Target, a stress-response A/B barrel domain-containing protein: MLLHLVCFKYKPETDAAARTQHRERLAALKTLDGVIDLKVGEDVVRSPRSYDTGLMITFPDRAALDAYAKNPQHVPVAQFGVSLSEHIVSVDFQI

Starting binder, a nanobody (VHH): EVQLVESGGGLVQPGGSLRLSCAASGFTFSYYAMGWFRQAPGQEREFVAAILAPGGSTDYSDSAEGRFTISRDNAKNTVYLQMNSLKPEDTGVYFCARLLLFGNPRDADVWGQGTQVTVSS

The site on the target combined a helical surface, including Lys70, His74, Val75, Ala78, Gln79, Val82 and Ser83, with the loop residue Ser85 and the strand residues His4, Val6 and Glu86 to Ser90. Residues are numbered sequentially along each chain, not by an antibody scheme, and all mutations were in the binder. Every structure and every gain, loss or tie described here was computed, not measured. Each candidate was made from and compared with the baseline, the best design up to that point. The first baseline was the starting nanobody, which could not be placed reliably on the target.

## Candidate 1: Leu52Glu + Leu101Val

Leu52Glu put an acidic side chain in CDR2, and Leu101Val shortened a hydrophobic one in CDR3. Neither leucine had assignable contacts. With both mutations in place, the binder was predicted to underperform the baseline. Its position on the target remained uncertain, so no contact explained the decline, and the pair was discarded.

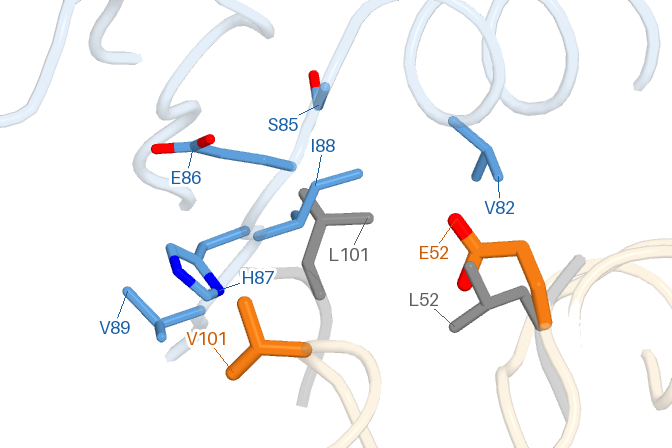
Leu52Glu + Leu101Val near target Val82 and Ser85 to Val89, with the old binder laid onto the new pose, old side chains in gray, new ones in orange and target residues in blue. The close-ups each come from a single predicted structure, whose polar contacts are dashed; the text goes by what most predictions agree on, which may be fewer bonds.

## Candidate 2: Tyr31Leu + Gly55Asn

Tyr31Leu exchanged an aromatic side chain in CDR1 for a smaller aliphatic one, and Gly55Asn added an amide in CDR2. The old residues again had no known partners. This variant's affinity for the target was estimated to be higher than that of the baseline.

A defined binding mode now emerged. Binder Leu31 lay against Val82 and Ser83 of the target helix, while binder Asn55 rested on target His87 and hydrogen-bonded to the backbone of target Ile88. A hydrophobic contact on the helix and a polar anchor on the strand plausibly fixed the nanobody's orientation, although their contributions were not separated. Both mutations were carried forward.

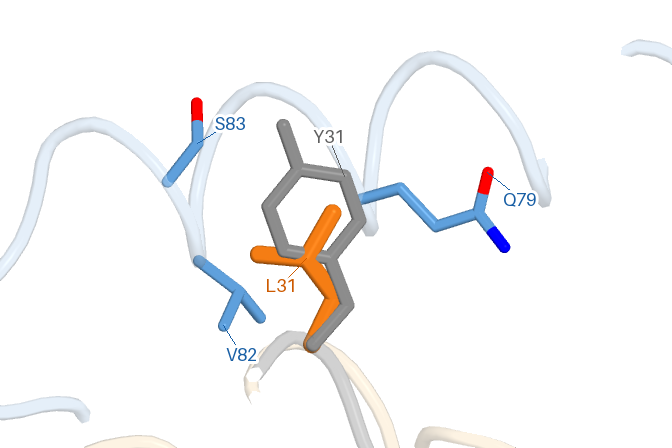
Tyr31Leu beside target Gln79, Val82 and Ser83.

## Candidate 3: Tyr32Asp + Asn55Thr

Tyr32Asp replaced a CDR1 residue that hydrogen-bonded to target Gln79, and Asn55Thr replaced the partner of target His87 and Ile88. When the variant was compared with the baseline, its predicted binding was judged far worse. It no longer had a dependable placement. Aspartate may have been too short to reach target Gln79, and threonine may have fitted the strand less well, but this comparison alone could not divide the loss between them.

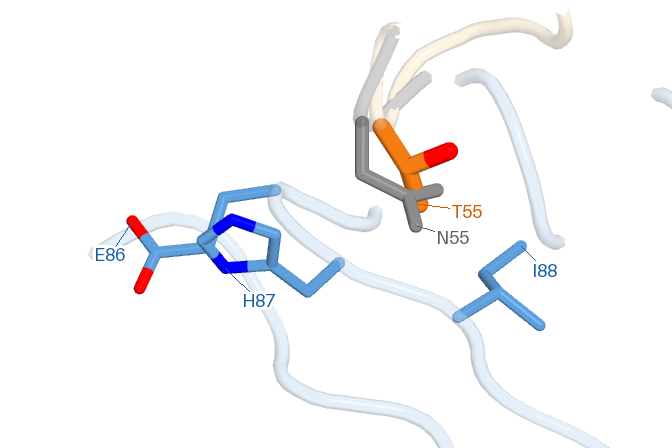
Asn55Thr near target Glu86, His87 and Ile88, with the variant laid onto the earlier design's pose.

## Candidate 4: Leu101Gln

Leu101Gln put a polar side chain where a CDR3 leucine had rested on target Ala78. With this mutation, the binder was predicted to match the baseline. The glutamine gave up that contact and only grazed target Val82, which suggested that packing at this position contributed little. Leucine was retained.

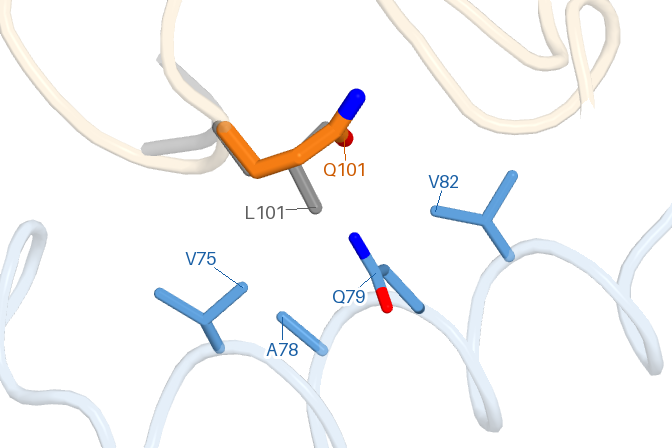
Leu101Gln among target Val75, Ala78, Gln79 and Val82.

## Candidate 5: Leu31Phe + Asn55His

Leu31Phe + Asn55His introduced rings in place of the leucine touching target Val82 and Ser83 and the asparagine touching target His87 and Ile88. The variant's affinity was estimated to be lower than the baseline's. No clear binding mode was found. The larger, more rigid side chains may have fitted poorly at either position or both, and neither was kept.

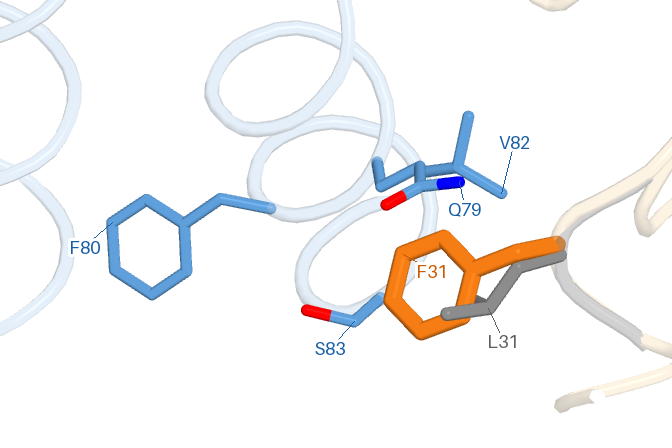
Leu31Phe near target Gln79, Phe80, Val82 and Ser83, with the variant superimposed on the earlier design's pose.

## Candidate 6: Pro54Trp

Pro54Trp altered a CDR2 residue that sat against target Val82, Ser85, Glu86, His87 and Ile88, where the helix leads into the strand. Modelled binding was judged far worse than that of the baseline, and the variant could not be positioned with confidence. Proline is compact and restricts the backbone, so tryptophan probably crowded this junction and may also have loosened the binder loop. Proline stayed.

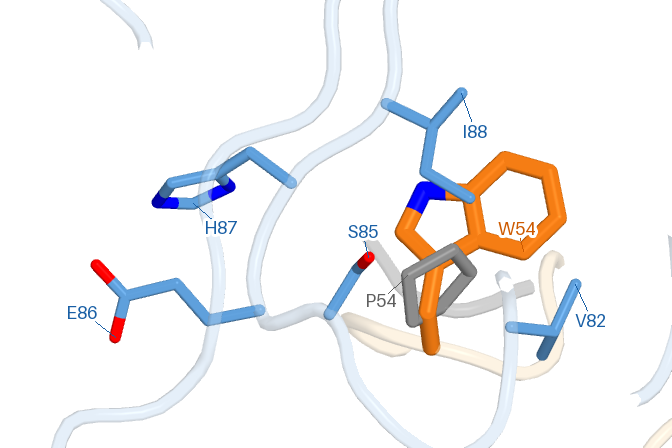
Pro54Trp with target Val82 and Ser85 to Ile88.

## Candidate 7: Asn55Thr

Asn55Thr was next made alone, changing the residue that met target His87 and the backbone of target Ile88. With threonine in place, the binder was expected to underperform the baseline.

The backbone hydrogen bond survived, but the packing against target His87 did not. Asparagine, which was retained, therefore seemed to be useful for its shape as well as its polarity. The decline was smaller than in candidate 3, implying that Tyr32Asp had added to the loss there.

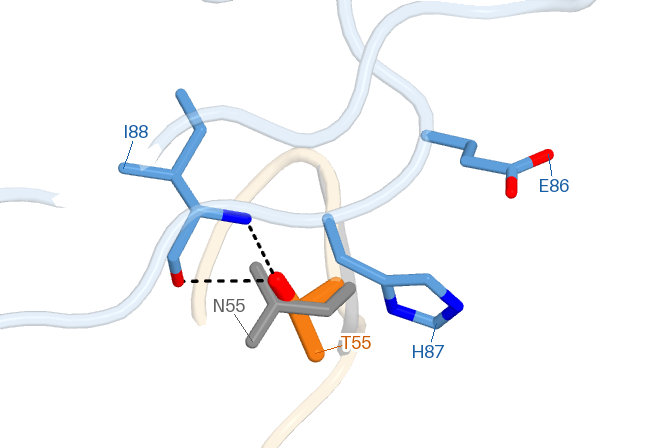
Asn55Thr alongside target Glu86, His87 and Ile88.

## Candidate 8: Leu100Trp

Leu100Trp enlarged a CDR3 side chain that leaned on target Lys70. The estimated affinity was close to that of the baseline. Tryptophan leaned on the same lysine and found no new partner. Either side chain could presumably cover the lysine's hydrocarbon stem, with the extra bulk tolerated but unused. The baseline was unchanged.

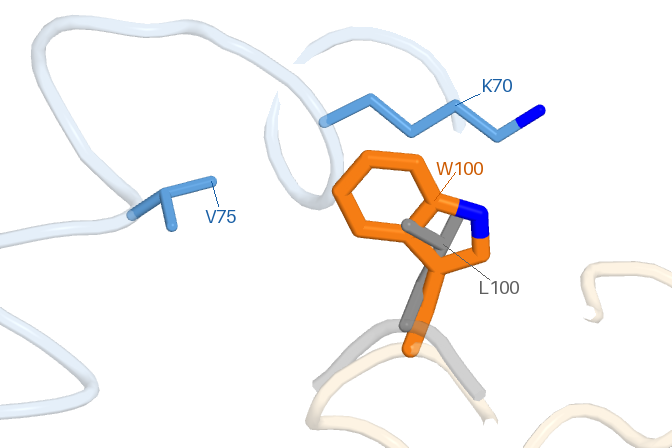
Leu100Trp next to target Lys70 and Val75.

## Candidate 9: Asn55Tyr + Leu100Phe

Asn55Tyr placed an aromatic ring at the contact with target His87 and Ile88, and Leu100Phe placed another at the contact with target Lys70. Against the baseline, computed binding was judged worse. The binder's orientation became uncertain, and the pair was dropped. Because binder position 100 had accepted tryptophan, tyrosine at position 55 was the likelier cause, though neither mutation was tested alone.

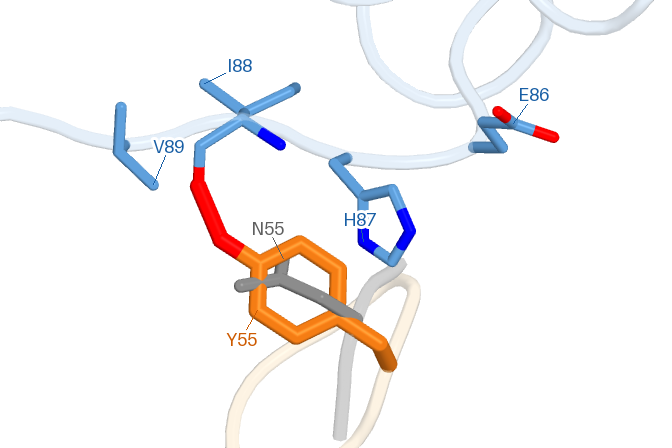
Asn55Tyr beside target Glu86 to Val89.

## Candidate 10: Leu31Thr + Asn55Leu

Leu31Thr made the side chain on target Val82 and Ser83 smaller and more polar, while Asn55Leu made the one at target His87 and Ile88 nonpolar. Affinity was estimated to be far lower than the baseline's. No reliable complex was obtained, and neither mutation was adopted. Threonine offers less hydrophobic surface and a leucine side chain cannot hydrogen-bond, so the helix and strand contacts may have weakened together.

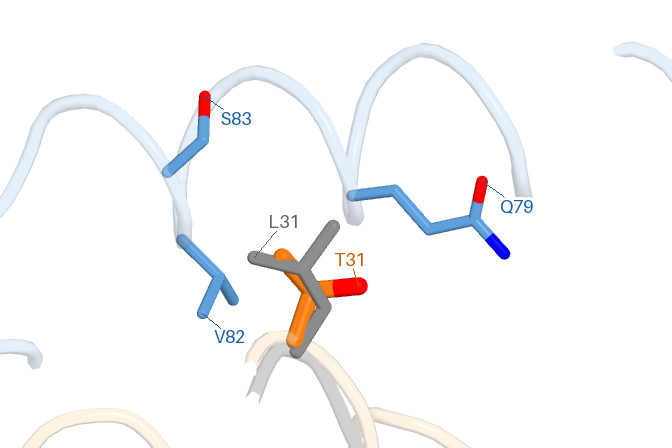
Leu31Thr with target Gln79, Val82 and Ser83.

## Candidate 11: Leu31Phe

Leu31Phe was made on its own, at the contact with target Val82 and Ser83. With phenylalanine there, the binder was predicted to fall short of the baseline. It also lost its defined placement, so this mutation could have sufficed for the decline in candidate 5. The starting tyrosine had likewise come with an uncertain placement, suggesting that this patch of helix suited leucine better than an aromatic ring. Leucine was kept.

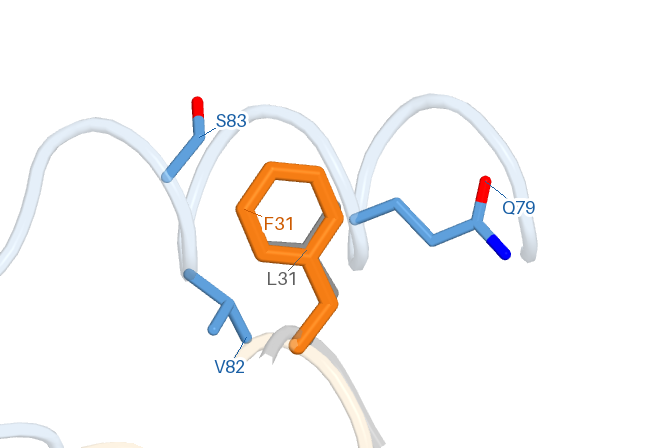
Leu31Phe next to target Gln79, Val82 and Ser83.

## Candidate 12: Leu52Glu + Leu99Lys

Leu52Glu in CDR2 and Leu99Lys in CDR3 replaced two leucines with oppositely charged residues. Neither leucine had touched the target consistently. The variant's predicted binding was judged better than the baseline's, and both mutations were carried forward.

The new residues made no lasting contact with the target either. Elsewhere, binder Phe102 left target His74 and gained a contact with target Ser90. The charges may have reshaped the loops, perhaps by attracting each other, but the contacts did not establish this. Leu52Glu had also been part of the unfavorable candidate 1, with a different partner and background, so it could not be credited on its own.

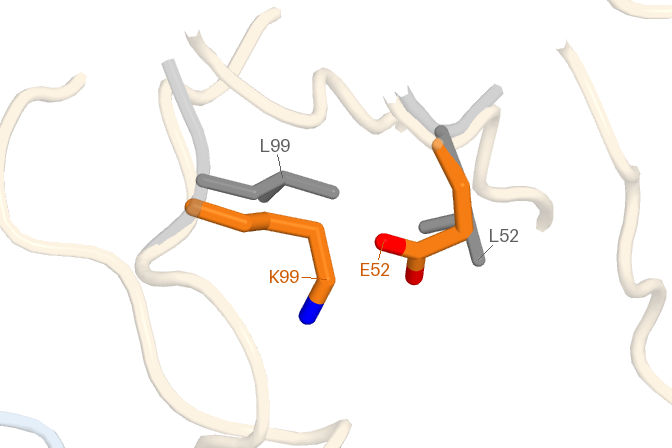
Leu52Glu + Leu99Lys, with no target residue near enough to be drawn.

## Candidate 13: Ala53Ser

Ala53Ser added a hydroxyl to a CDR2 residue that only brushed target Val82. With serine in place, the binder was predicted to perform about as well as the baseline. The light contact persisted, while binder Phe102 lost its packing against target Val6, Ile88 and Ser90. Those contacts were perhaps of modest value, or their loss was offset in some unseen way. Alanine was retained.

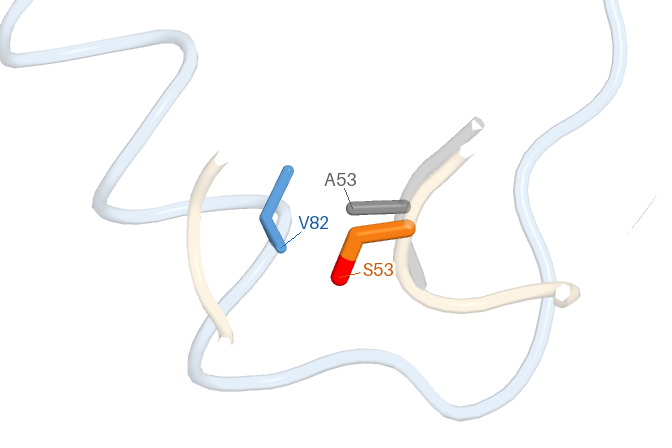
Ala53Ser near target Val82.

## Candidate 14: Leu31Ile + Pro54Tyr

Leu31Ile moved the branch point of the side chain on target Val82 and Ser83. Pro54Tyr replaced the proline lying against target Val82, Ser85, Glu86 and Ile88. The variant's estimated affinity was far below the baseline's. Its binding mode was unresolved, and the pair was discarded. The result resembled that of Pro54Trp and was consistent with a poor fit for large rings at the junction, although isoleucine may have contributed.

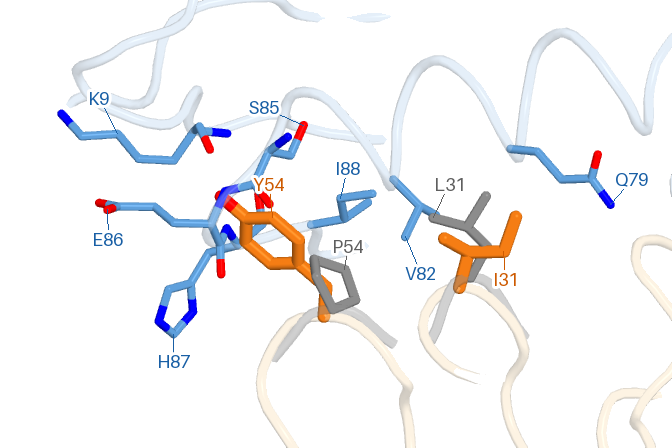
Leu31Ile + Pro54Tyr laid onto the earlier design's pose, with target Lys9, Gln79, Val82 and Ser85 to Ile88.

## Candidate 15: Ala33Gly

Ala33Gly removed the methyl group from a CDR1 residue that had no persistent contact with the target. Modelled binding was judged better than that of the baseline, and the mutation was carried forward. Glycine did not engage the target either, and binder Phe102 lost its contact with target Ile88, so the contacts did not explain the gain. Extra room or backbone freedom may have helped the neighboring binder residues Leu31 and Tyr32 settle on the helix.

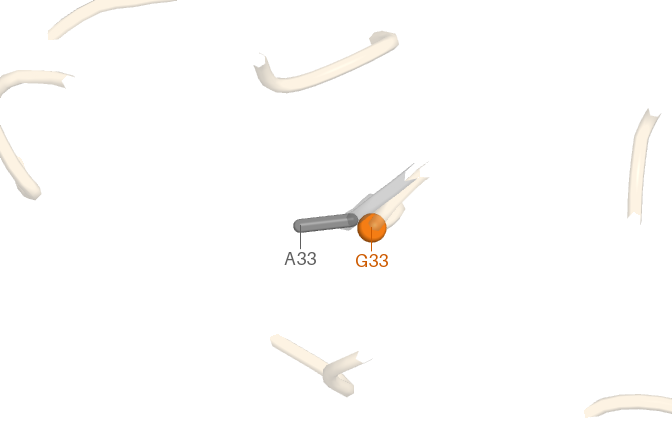
Ala33Gly, with no target residue within drawing distance.

## Candidate 16: Asn55Gly + Leu101Pro

Asn55Gly restored the starting residue at the contact with target His87 and Ile88, and Leu101Pro replaced the leucine on target Ala78. With these mutations, the binder was predicted to underperform the baseline by a wide margin.

Glycine lost the hydrogen bond to target Ile88 and only skimmed target Glu86 and His87. Proline met target Val82 instead of Ala78, and binder Phe102 came away from target Val6 and Ser90. Removal of the strand anchor and distortion of CDR3 by proline were both plausible causes. Neither mutation was kept.

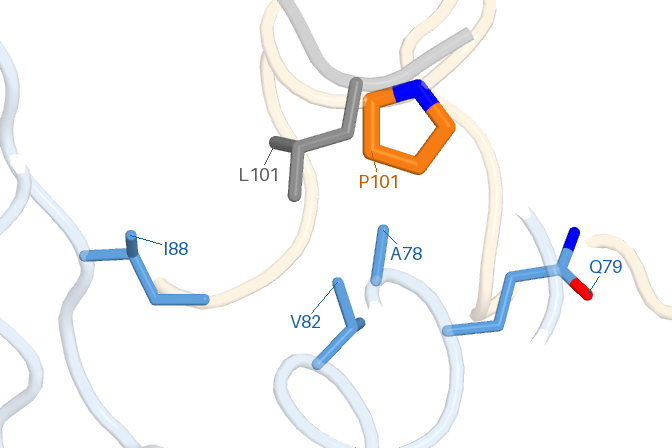
Leu101Pro among target Ala78, Gln79, Val82 and Ile88.

## Final design

The best design was candidate 15, which carried Tyr31Leu + Ala33Gly + Leu52Glu + Gly55Asn + Leu99Lys. It was predicted to bind far better than the starting nanobody, and its interface was modelled with moderate confidence.

Final sequence: EVQLVESGGGLVQPGGSLRLSCAASGFTFSLYGMGWFRQAPGQEREFVAAIEAPNGSTDYSDSAEGRFTISRDNAKNTVYLQMNSLKPEDTGVYFCARKLLFGNPRDADVWGQGTQVTVSS

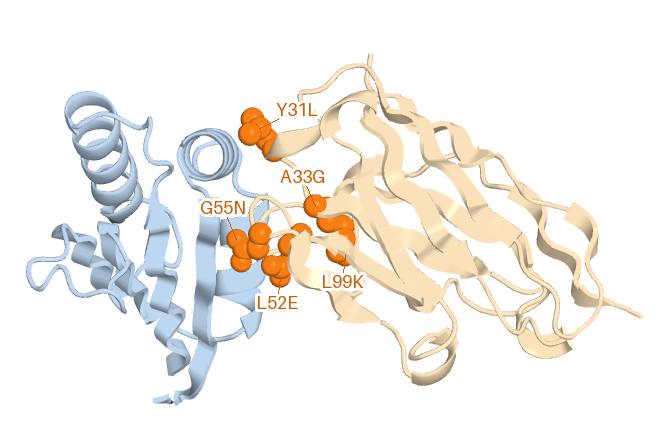
The whole final complex, with the target in pale blue, the binder in pale orange and the side chains that differ from the start as orange spheres.

## What the target favored

The predictions favored a binder that bridged the target's helix and the adjoining strand. On the helix, this meant leucine at binder position 31, against target Val82 and Ser83, and tyrosine at position 32, packing on and hydrogen-bonding to target Gln79. The junction favored a compact proline at binder position 54. The strand favored asparagine at binder position 55, which both lay against target His87 and hydrogen-bonded to the backbone of target Ile88.

CDR3 extended the interface, with binder Leu100 on target Lys70 and Val75, Leu101 on target Ala78, and Phe102 on target His4, Val6 and Ser90. This loop appeared more tolerant, accepting tryptophan at position 100 or glutamine at 101 with little predicted change. The predictions also favored binder residues outside the direct contacts, namely glycine at position 33 and the combination of glutamate at 52 with lysine at 99.

The clearest mutations to avoid, each predicted to weaken binding on its own, were Pro54Trp, Leu31Phe and Asn55Thr. Evidence against aspartate at binder position 32, threonine or isoleucine at 31, tyrosine at 54 and proline at 101 came only from paired mutations. Every candidate that replaced binder Leu31, Pro54 or Asn55 was predicted to bind less well.